Mutating a nanobody against a winged helix-turn-helix protein

The target was a winged helix-turn-helix domain-containing protein from Oceanospirillaceae.

Target sequence: MKGMKHPNTSTAQRERFLTSLESAGGRGISTLEARNLLDILHPSGRIKELREQGYEITTIWSREQTATREHRVARYVLISESDCDAC

Starting nanobody, numbered sequentially along the chain: QVQLQESGGGSVQPGGSLTLSCAASGYTYITISRGWFRQAPGKENEGVAAINYDGDRITYADSVKGRFTISRDNAKDTVYLRMNSLKPEDTAIYYCASLGRSLTTGRYGLYWGQGTQVTVSS

Predicted complex (target, then binder):
């Protein structure tokens, strides 16, 4: 039997992403975590859709120490009303 | 809420082996996807290995393929990382991570352990 049993529509991915961002708090969720653990192949697209729905989500970029190149890893953090009081 | 406890870290010589374990416990949750991530000094957090609930979709970082094996025992709600042929560049804090799903609400949450140190030096 195939290993994925829950729905993986874009709607299901957004719901899973959103509740996981809520549980992660200020730590956020990286693209690696979203792909490997949340089964979300294109996290940036789901984040764009969540932003369009009105969620305030900040992208934090991590860079490799190597000076020449990188693959950057995005980390997404959901901003709550209390976190945004300074805005 | 899922609580994760890593164990099995320690110091080992190059070429040695270690097996990490991560047991999940908590309220009315089931762990779906499980994985290992690591962070070495001065480096970014790196995905090491991940496994889905049924164990039929497994991913590894290229740097560990052929040396590390992820497995899980759903009856014990535990995920393992068997690490063979260890190298100094494998030195890092290893974190267990799990996607939990509430059995009462169906909501998902992503959870992390506190980390366990693995040191590979001669």
């Amino acid at each position: 039997m195939k290993g994925m049993k829950h729905p993986n529509t874009s709607t299901a991915q957004r719901e899973r992403f959103l509740t996981s961002l809520e549980s992660a708090g200020g730590r956020g969720i990286s693209t690696l975590e979203a792909r490997n653990l949340l089964d979300i192949l294109h996290p940036s697209g789901r984040i764009k859709e969540l932003r369009e729905q009105g969620y305030e989500i900040t992208t934090i970029w991590s860079r490799e120490q190597t000076a020449t190149r990188e693959h950057r890893v995005a980390r997404y953090v959901l901003i709550s009303e209390s976190d945004c009081d300074a805005c | 809420q899922v609580q994760l406890q890593e164990s099995g870290g320690g110091s080992v010589q190059p070429g040695g082996s270690l097996t990490l374990s991560c047991a999940a416990s908590g309220y009315t949750y089931i762990t779906i996807s499980r994985g290992w991530f690591r962070q070495a000094p001065g480096k970014e957090n790196e995905g090491v290995a991940a496994i889905n609930y049924d164990g039929d979709r497994i991913t590894y970082a290229d740097s560990v393929k052929g040396r590390f094996t992820i497995s899980r025992d759903n009856a014990k709600d535990t995920v393992y990382l068997r690490m063979n042929s260890l190298k100094p560049e494998d030195t890092a804090i290893y974190y267990c991570a799990s996607l939990g799903r509430s059995l009462t609400t169906g909501r998902y949450g992503l959870y992390w352990g506190q980390g366990t140190q693995v040191t590979v030096s001669s």

No experiment stands behind these structures or binding outcomes; all are computed predictions.

Design 1. The starting nanobody, which served as the first reference, received A97Q and G109H in CDR3. Its Ala97 had grazed the target's Leu37, and its Gly109 lay lightly against the target's Ser20 and Ser23. Together, the mutations were predicted to be highly detrimental to binding and were dropped. The complex could not be modelled reliably. Either larger side chain may have crowded the interface.

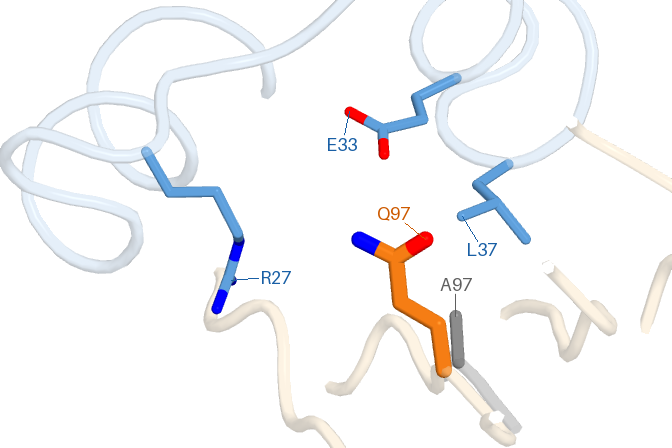
A97Q near the target's Arg27, Glu33 and Leu37, with the old side chain gray, the new one orange and target residues blue. Only one of the repeated predictions is pictured each time, with dashes for its possible hydrogen bonds; a bond that most other predictions lack is treated as absent in the text.

Design 2. G109T alone placed a small hydroxyl-bearing side chain beside the target's Ser20 and Ser23. The prediction was essentially no change in binding, so the reference stood. Thr109 packed against Ser23 and hydrogen-bonded to it, and the backbone of the binder's Tyr108 also bonded to that serine. These gains may only have offset the cost of replacing a flexible glycine.

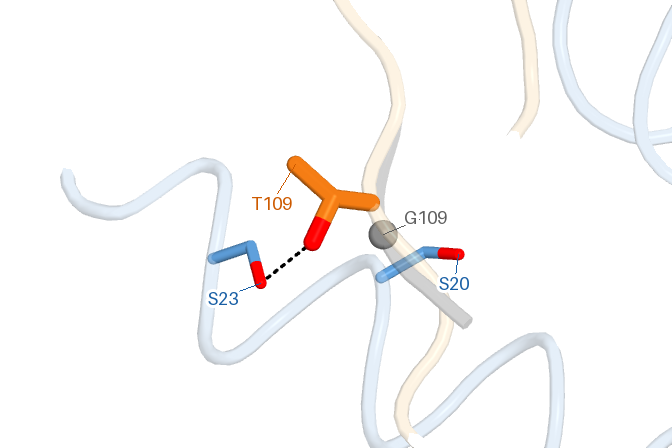
G109T with the target's Ser20 and Ser23.

Design 3. G109V replaced the same glycine, next to the same target serines, with a branched hydrocarbon. The variant lost much of its predicted affinity and was set aside. No dependable binding geometry emerged. Valine is about the size of threonine, so the missing hydroxyl probably mattered more than bulk.

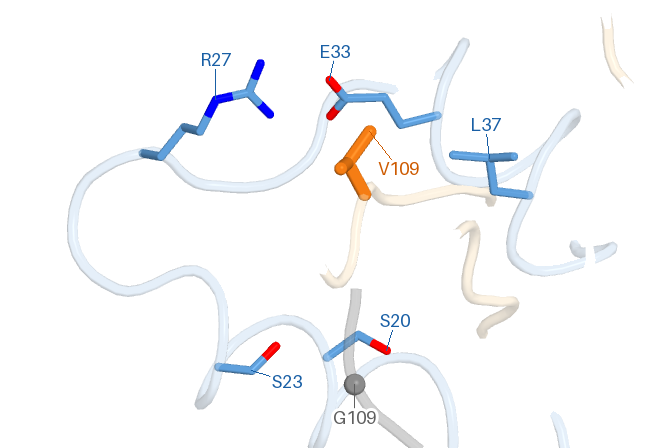
G109V overlaid on the reference pose, near the target's Ser20, Ser23 and Leu37.

Design 4. G109A added just a methyl group where glycine had brushed the target's Ser20 and Ser23. With this mutation, computed affinity fell sharply, and glycine was retained. The nanobody's placement was again uncertain. Since the larger threonine was tolerated, size was a poor explanation; a side chain here may carry a conformational cost that a well-placed hydrogen bond can repay.

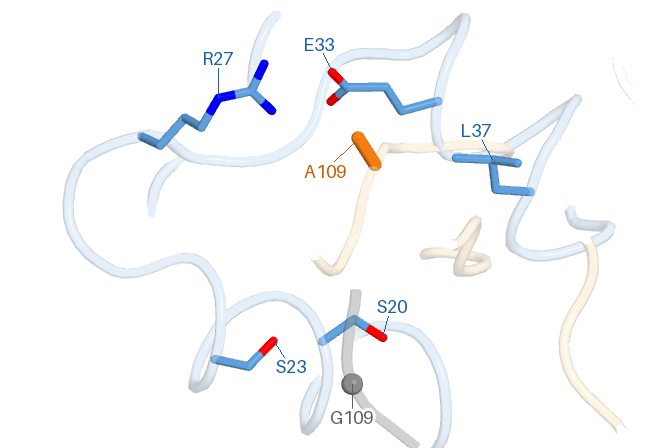
G109A overlaid on the reference pose, near the target's Ser20, Ser23 and Leu37.

Design 5. D56T in CDR2 was combined with Y108K in CDR3. Asp56 had only skimmed the target's Lys2, whereas Tyr108 rested against the target's Arg16 and hydrogen-bonded through its backbone to Thr19. The result was much poorer predicted binding, and neither mutation was kept. The model gave no trustworthy complex. An aromatic ring can lie favorably against arginine, which lysine would tend to repel, although D56T may also have contributed.

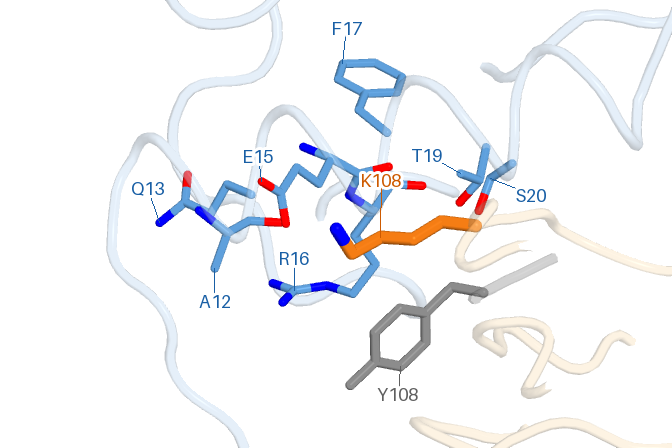
Y108K overlaid on the reference pose, near the target's Glu15, Arg16 and Thr19.

Design 6. A50L enlarged a CDR2 residue that had packed against Asn36 in a target helix. It was predicted to be very harmful to binding and was discarded. No convincing docking was found. Alanine probably already filled the available space, leaving leucine to press into a polar side chain.

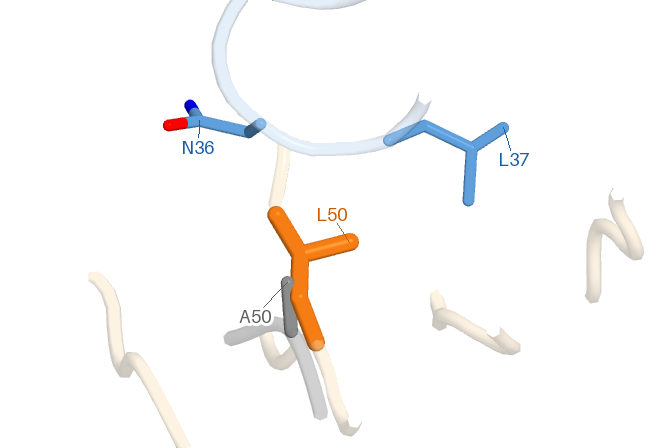
A50L with the target's Asn36 and Leu37.

Design 7. S33M altered a CDR1 serine that had both touched the target's Leu37 and hydrogen-bonded to its backbone. The prediction was a far worse binder, so serine stayed. The bound arrangement was left unresolved. Methionine is longer and has no hydroxyl, so crowding or loss of the hydrogen bond could have been responsible.

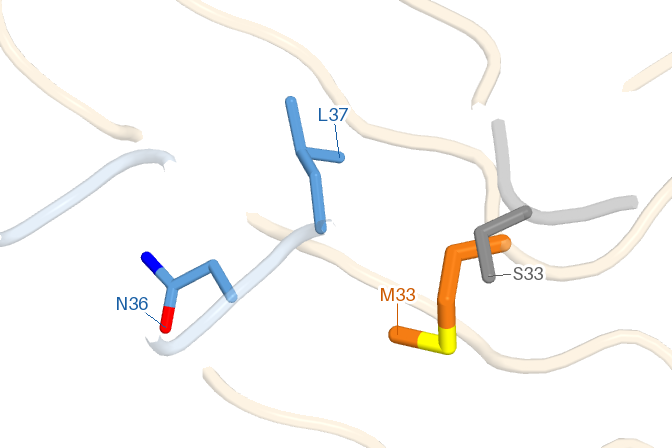
S33M with the target's Asn36 and Leu37.

Design 8. Y108D and L110S changed CDR3 together. Tyr108 had contacted the target's Arg16 and Thr19, while Leu110 lay against the target's Ile29 and Leu37 and made a backbone hydrogen bond to Ser23. The variant's predicted affinity dropped steeply, and it was not carried forward. Its position on the target was indeterminate. Both mutations removed large packing surfaces, and any attraction between aspartate and Arg16 apparently did not compensate.

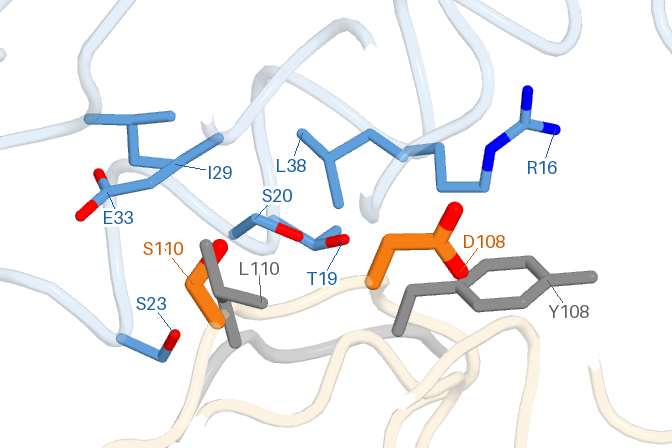
Y108D and L110S overlaid on the reference pose, near the target's Arg16, Thr19, Ser23 and Ile29.

Design 9. T59V exchanged a hydroxyl for a methyl group at a CDR2 position in marginal contact with the target's Asn36. Predicted affinity climbed, and this design became the reference. Val59 itself still only grazed Asn36. Elsewhere, the binder's Asn45 gained a hydrogen bond to Glu33, Tyr53 packed against Met4 and Leu110 reached Leu38, while Glu44 lost its packing against Glu64. The benefit therefore seemed indirect, perhaps a small change in how the nanobody sat.

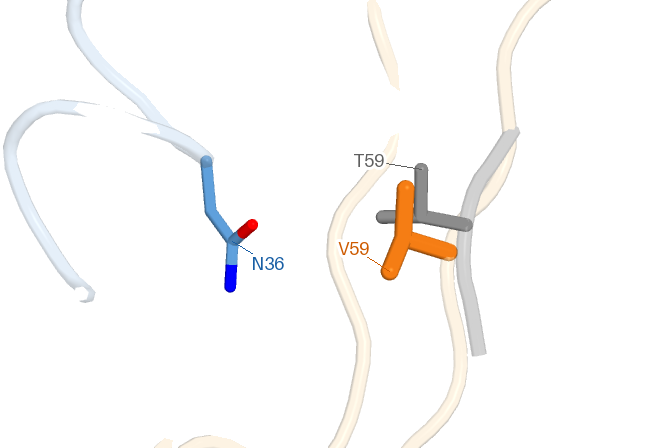
T59V with the target's Asn36.

Design 10. Y53F in CDR2 and G109Y in CDR3 were added to the new reference. Tyr53 had leaned on the target's Met4, and Gly109 had lightly touched the target's Thr19, Ser20 and Ser23. Predicted binding was far poorer, and both mutations were rejected. No reliable complex was obtained. Given the earlier sensitivity of position 109, G109Y was the likelier cause, but Y53F was not tested alone.

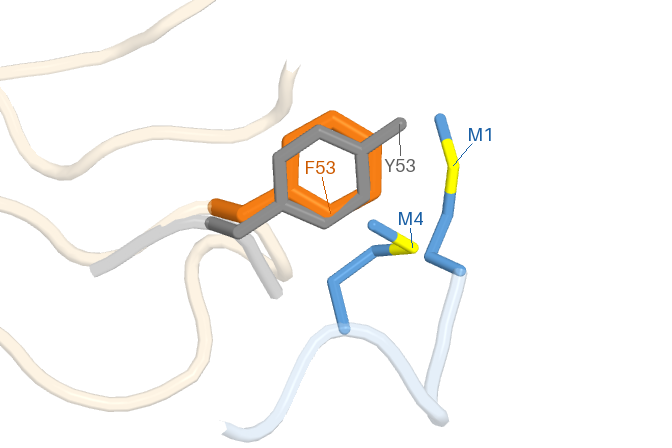
Y53F overlaid on the reference pose, near the target's Met1 and Met4.

Design 11. L110R introduced a charge where leucine had packed against the target's Ile29, Leu37 and Leu38 and bonded through its backbone to Ser23. The mutation was predicted to be strongly detrimental, leaving the reference unchanged. The model could not settle on a binding mode. Burying a long, charged side chain in this hydrophobic patch was probably costly.

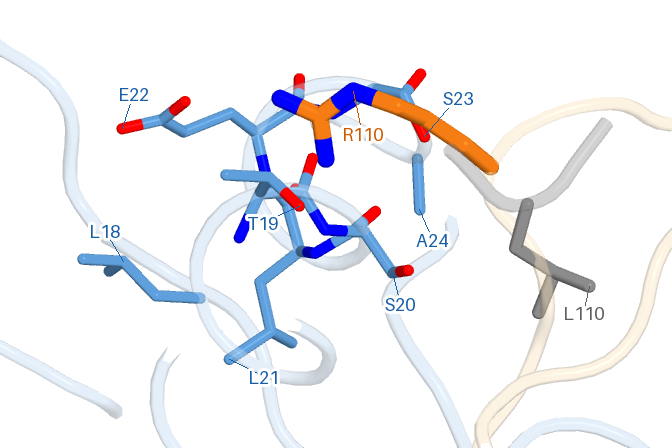
L110R overlaid on the reference pose, near the target's Thr19, Ser20, Glu22 and Ser23.

Design 12. I32Q in CDR1 accompanied L110N. Ile32 had made glancing contact with the target's Met4 and His6, and Leu110 occupied the patch formed by Ile29, Leu37 and Leu38. The computed outcome was a much worse binder, which was abandoned. Its docking was too uncertain to interpret. Asparagine is close to leucine in size but polar, so the result fitted a need for hydrocarbon at 110, though I32Q could have shared the blame.

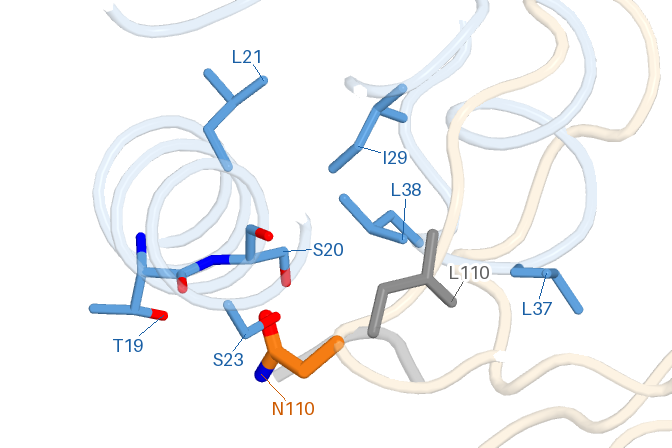
L110N overlaid on the reference pose, near the target's Ser23, Ile29, Leu37 and Leu38.

Design 13. S33G removed the side chain from the serine that had packed against the target's Leu37 and bonded to its backbone. The variant was predicted to lose a great deal of affinity and was not retained. No well-defined complex resulted. Glycine could not have crowded the site, so this result and S33M together pointed to the serine hydroxyl as the important feature.

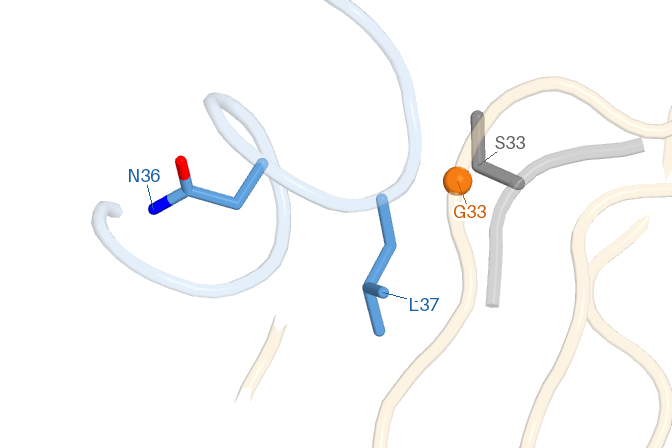
S33G with the target's Asn36 and Leu37.

Design 14. S33A was paired with L99P in CDR3. Ser33 had engaged the target's Leu37, and Leu99 had packed against the neighboring Leu38. With both mutations, expected affinity fell markedly, and the reference stood. The model offered no credible placement. Alanine lacks serine's hydroxyl, while proline restricts the backbone and has less reach than leucine; their effects could not be separated.

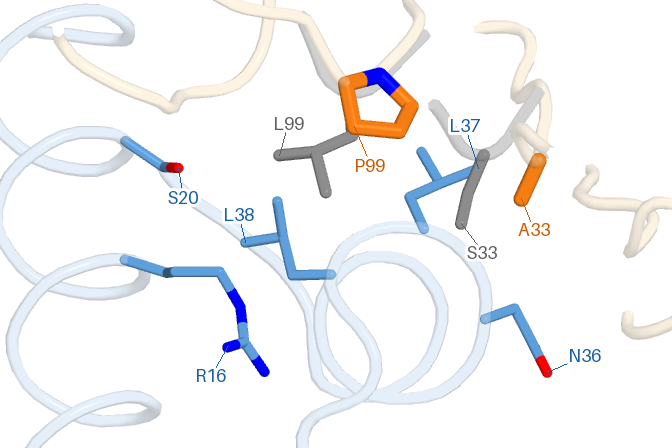
L99P and S33A with the target's Arg16, Asn36, Leu37 and Leu38.

Design 15. T28S in CDR1 was combined with L110I. Thr28 had no persistent contact with the target, whereas Leu110 lay against the target's Ile29, Leu37 and Leu38 and bonded to Ser23. Predicted binding improved, and this design became the reference. Ser28 likewise made no lasting contact. Ile110 kept the hydrophobic contacts but not the backbone hydrogen bond. The binder's Ile30 and Tyr53 also stopped packing against Met4, and Asn45 lost its bond to Glu33. Isoleucine may have fitted the patch better, but the contacts did not explain the gain, and neither mutation was isolated.

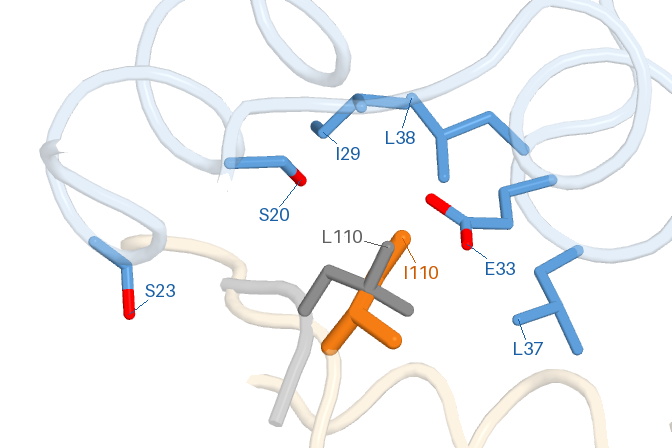
L110I with the target's Ser23, Ile29, Leu37 and Leu38.

Design 16. L99F and R107H were made in CDR3. Leu99 had packed against the target's Leu38, and Arg107 had rested on Thr19 while forming a salt bridge with Glu22. The pair was predicted to be severely detrimental to binding and was dropped. Phe99 spread across Arg16, Leu37 and Leu38, and the backbone of the binder's Tyr108 gained a hydrogen bond to Ser23. His107 still touched Thr19 but made no salt bridge. Losing that charge pair may have outweighed the added packing, or the phenylalanine may have fitted poorly.

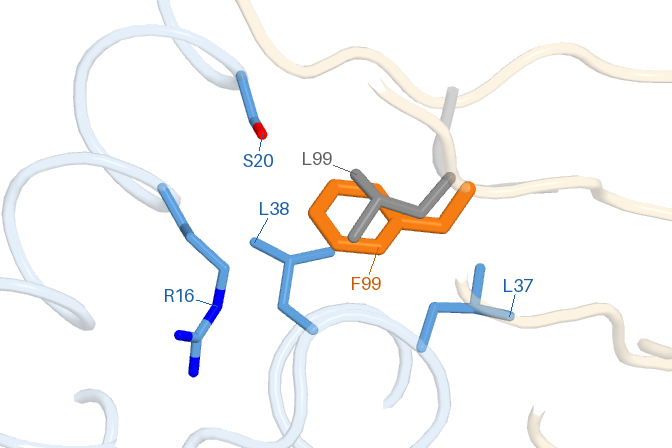
L99F with the target's Arg16, Ser20, Leu37 and Leu38.

Design 17. R34M in CDR1 was combined with Y53R in CDR2. In the reference, Arg34 just brushed the target's Leu37, and Tyr53 just brushed Met1. The prediction was a better binder, and both mutations were kept. Met34 remained in light contact with Leu37, Arg53 found no steady partner, and the binder's Leu99 now packed against Leu37 too. Removing a charge near that leucine may have helped the hydrophobic surfaces meet, but neither mutation could be credited alone.

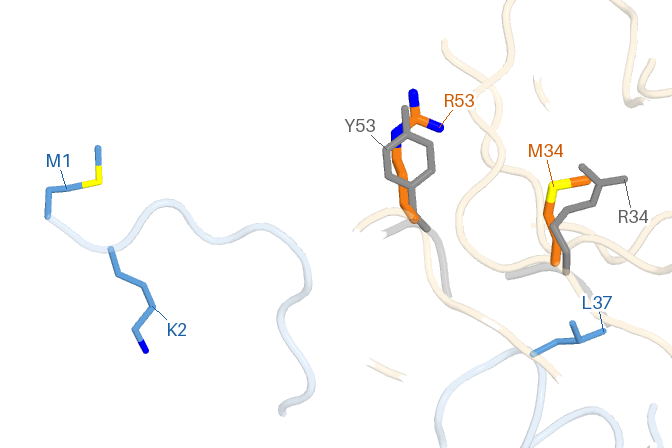
R34M and Y53R with the target's Met1, Lys2 and Leu37.

Design 17 was the best overall. It carried T28S, R34M, Y53R, T59V and L110I, had a confidently modelled interface, and was predicted to bind far better than the starting nanobody.

Final sequence: QVQLQESGGGSVQPGGSLTLSCAASGYSYITISMGWFRQAPGKENEGVAAINRDGDRIVYADSVKGRFTISRDNAKDTVYLRMNSLKPEDTAIYYCASLGRSLTTGRYGIYWGQGTQVTVSS

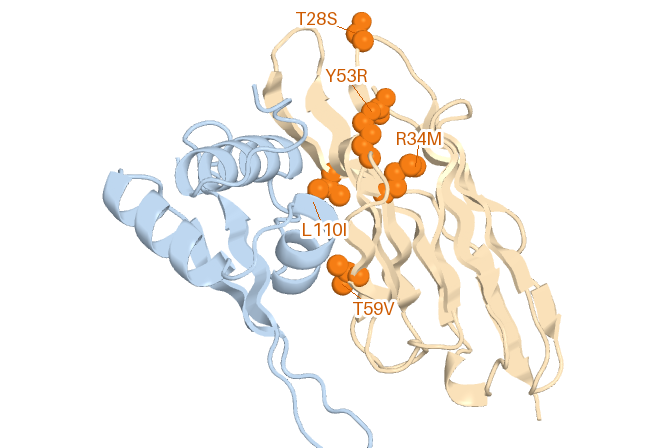
The final complex, with the target pale blue, the binder pale orange and side chains that differ from the start as orange spheres.

Against this target, the predictions favored a hydrophobic core around its Ile29, Leu37 and Leu38, covered by the binder's Ile110, Leu99 and framework Phe37. Position 110 suited a branched aliphatic side chain. Beside this core, the preferred residues were serine at 33, to hydrogen-bond with the Leu37 backbone, and a small alanine at 50, against Asn36. Position 109 accepted glycine or threonine.

Around the core, the favored design paired the binder's Arg107 with the target's Glu22, Arg57 with Asp39 and Asp54 with Lys5. Its Tyr108 lay against Arg16, Trp112 against Arg27 and Glu33, and Glu44 against Ser62 and Glu64. Of these binder positions, only 107 and 108 were varied, and never alone, so their roles remained inferences.

The predictions argued against charged or polar residues at 110, loss of the hydroxyl at 33, added bulk at 50, and nonpolar or large side chains at 109. More tentatively, they discouraged replacing Leu99, Arg107 or Tyr108. Predicted gains came instead from designs that preserved the core and made conservative or peripheral changes.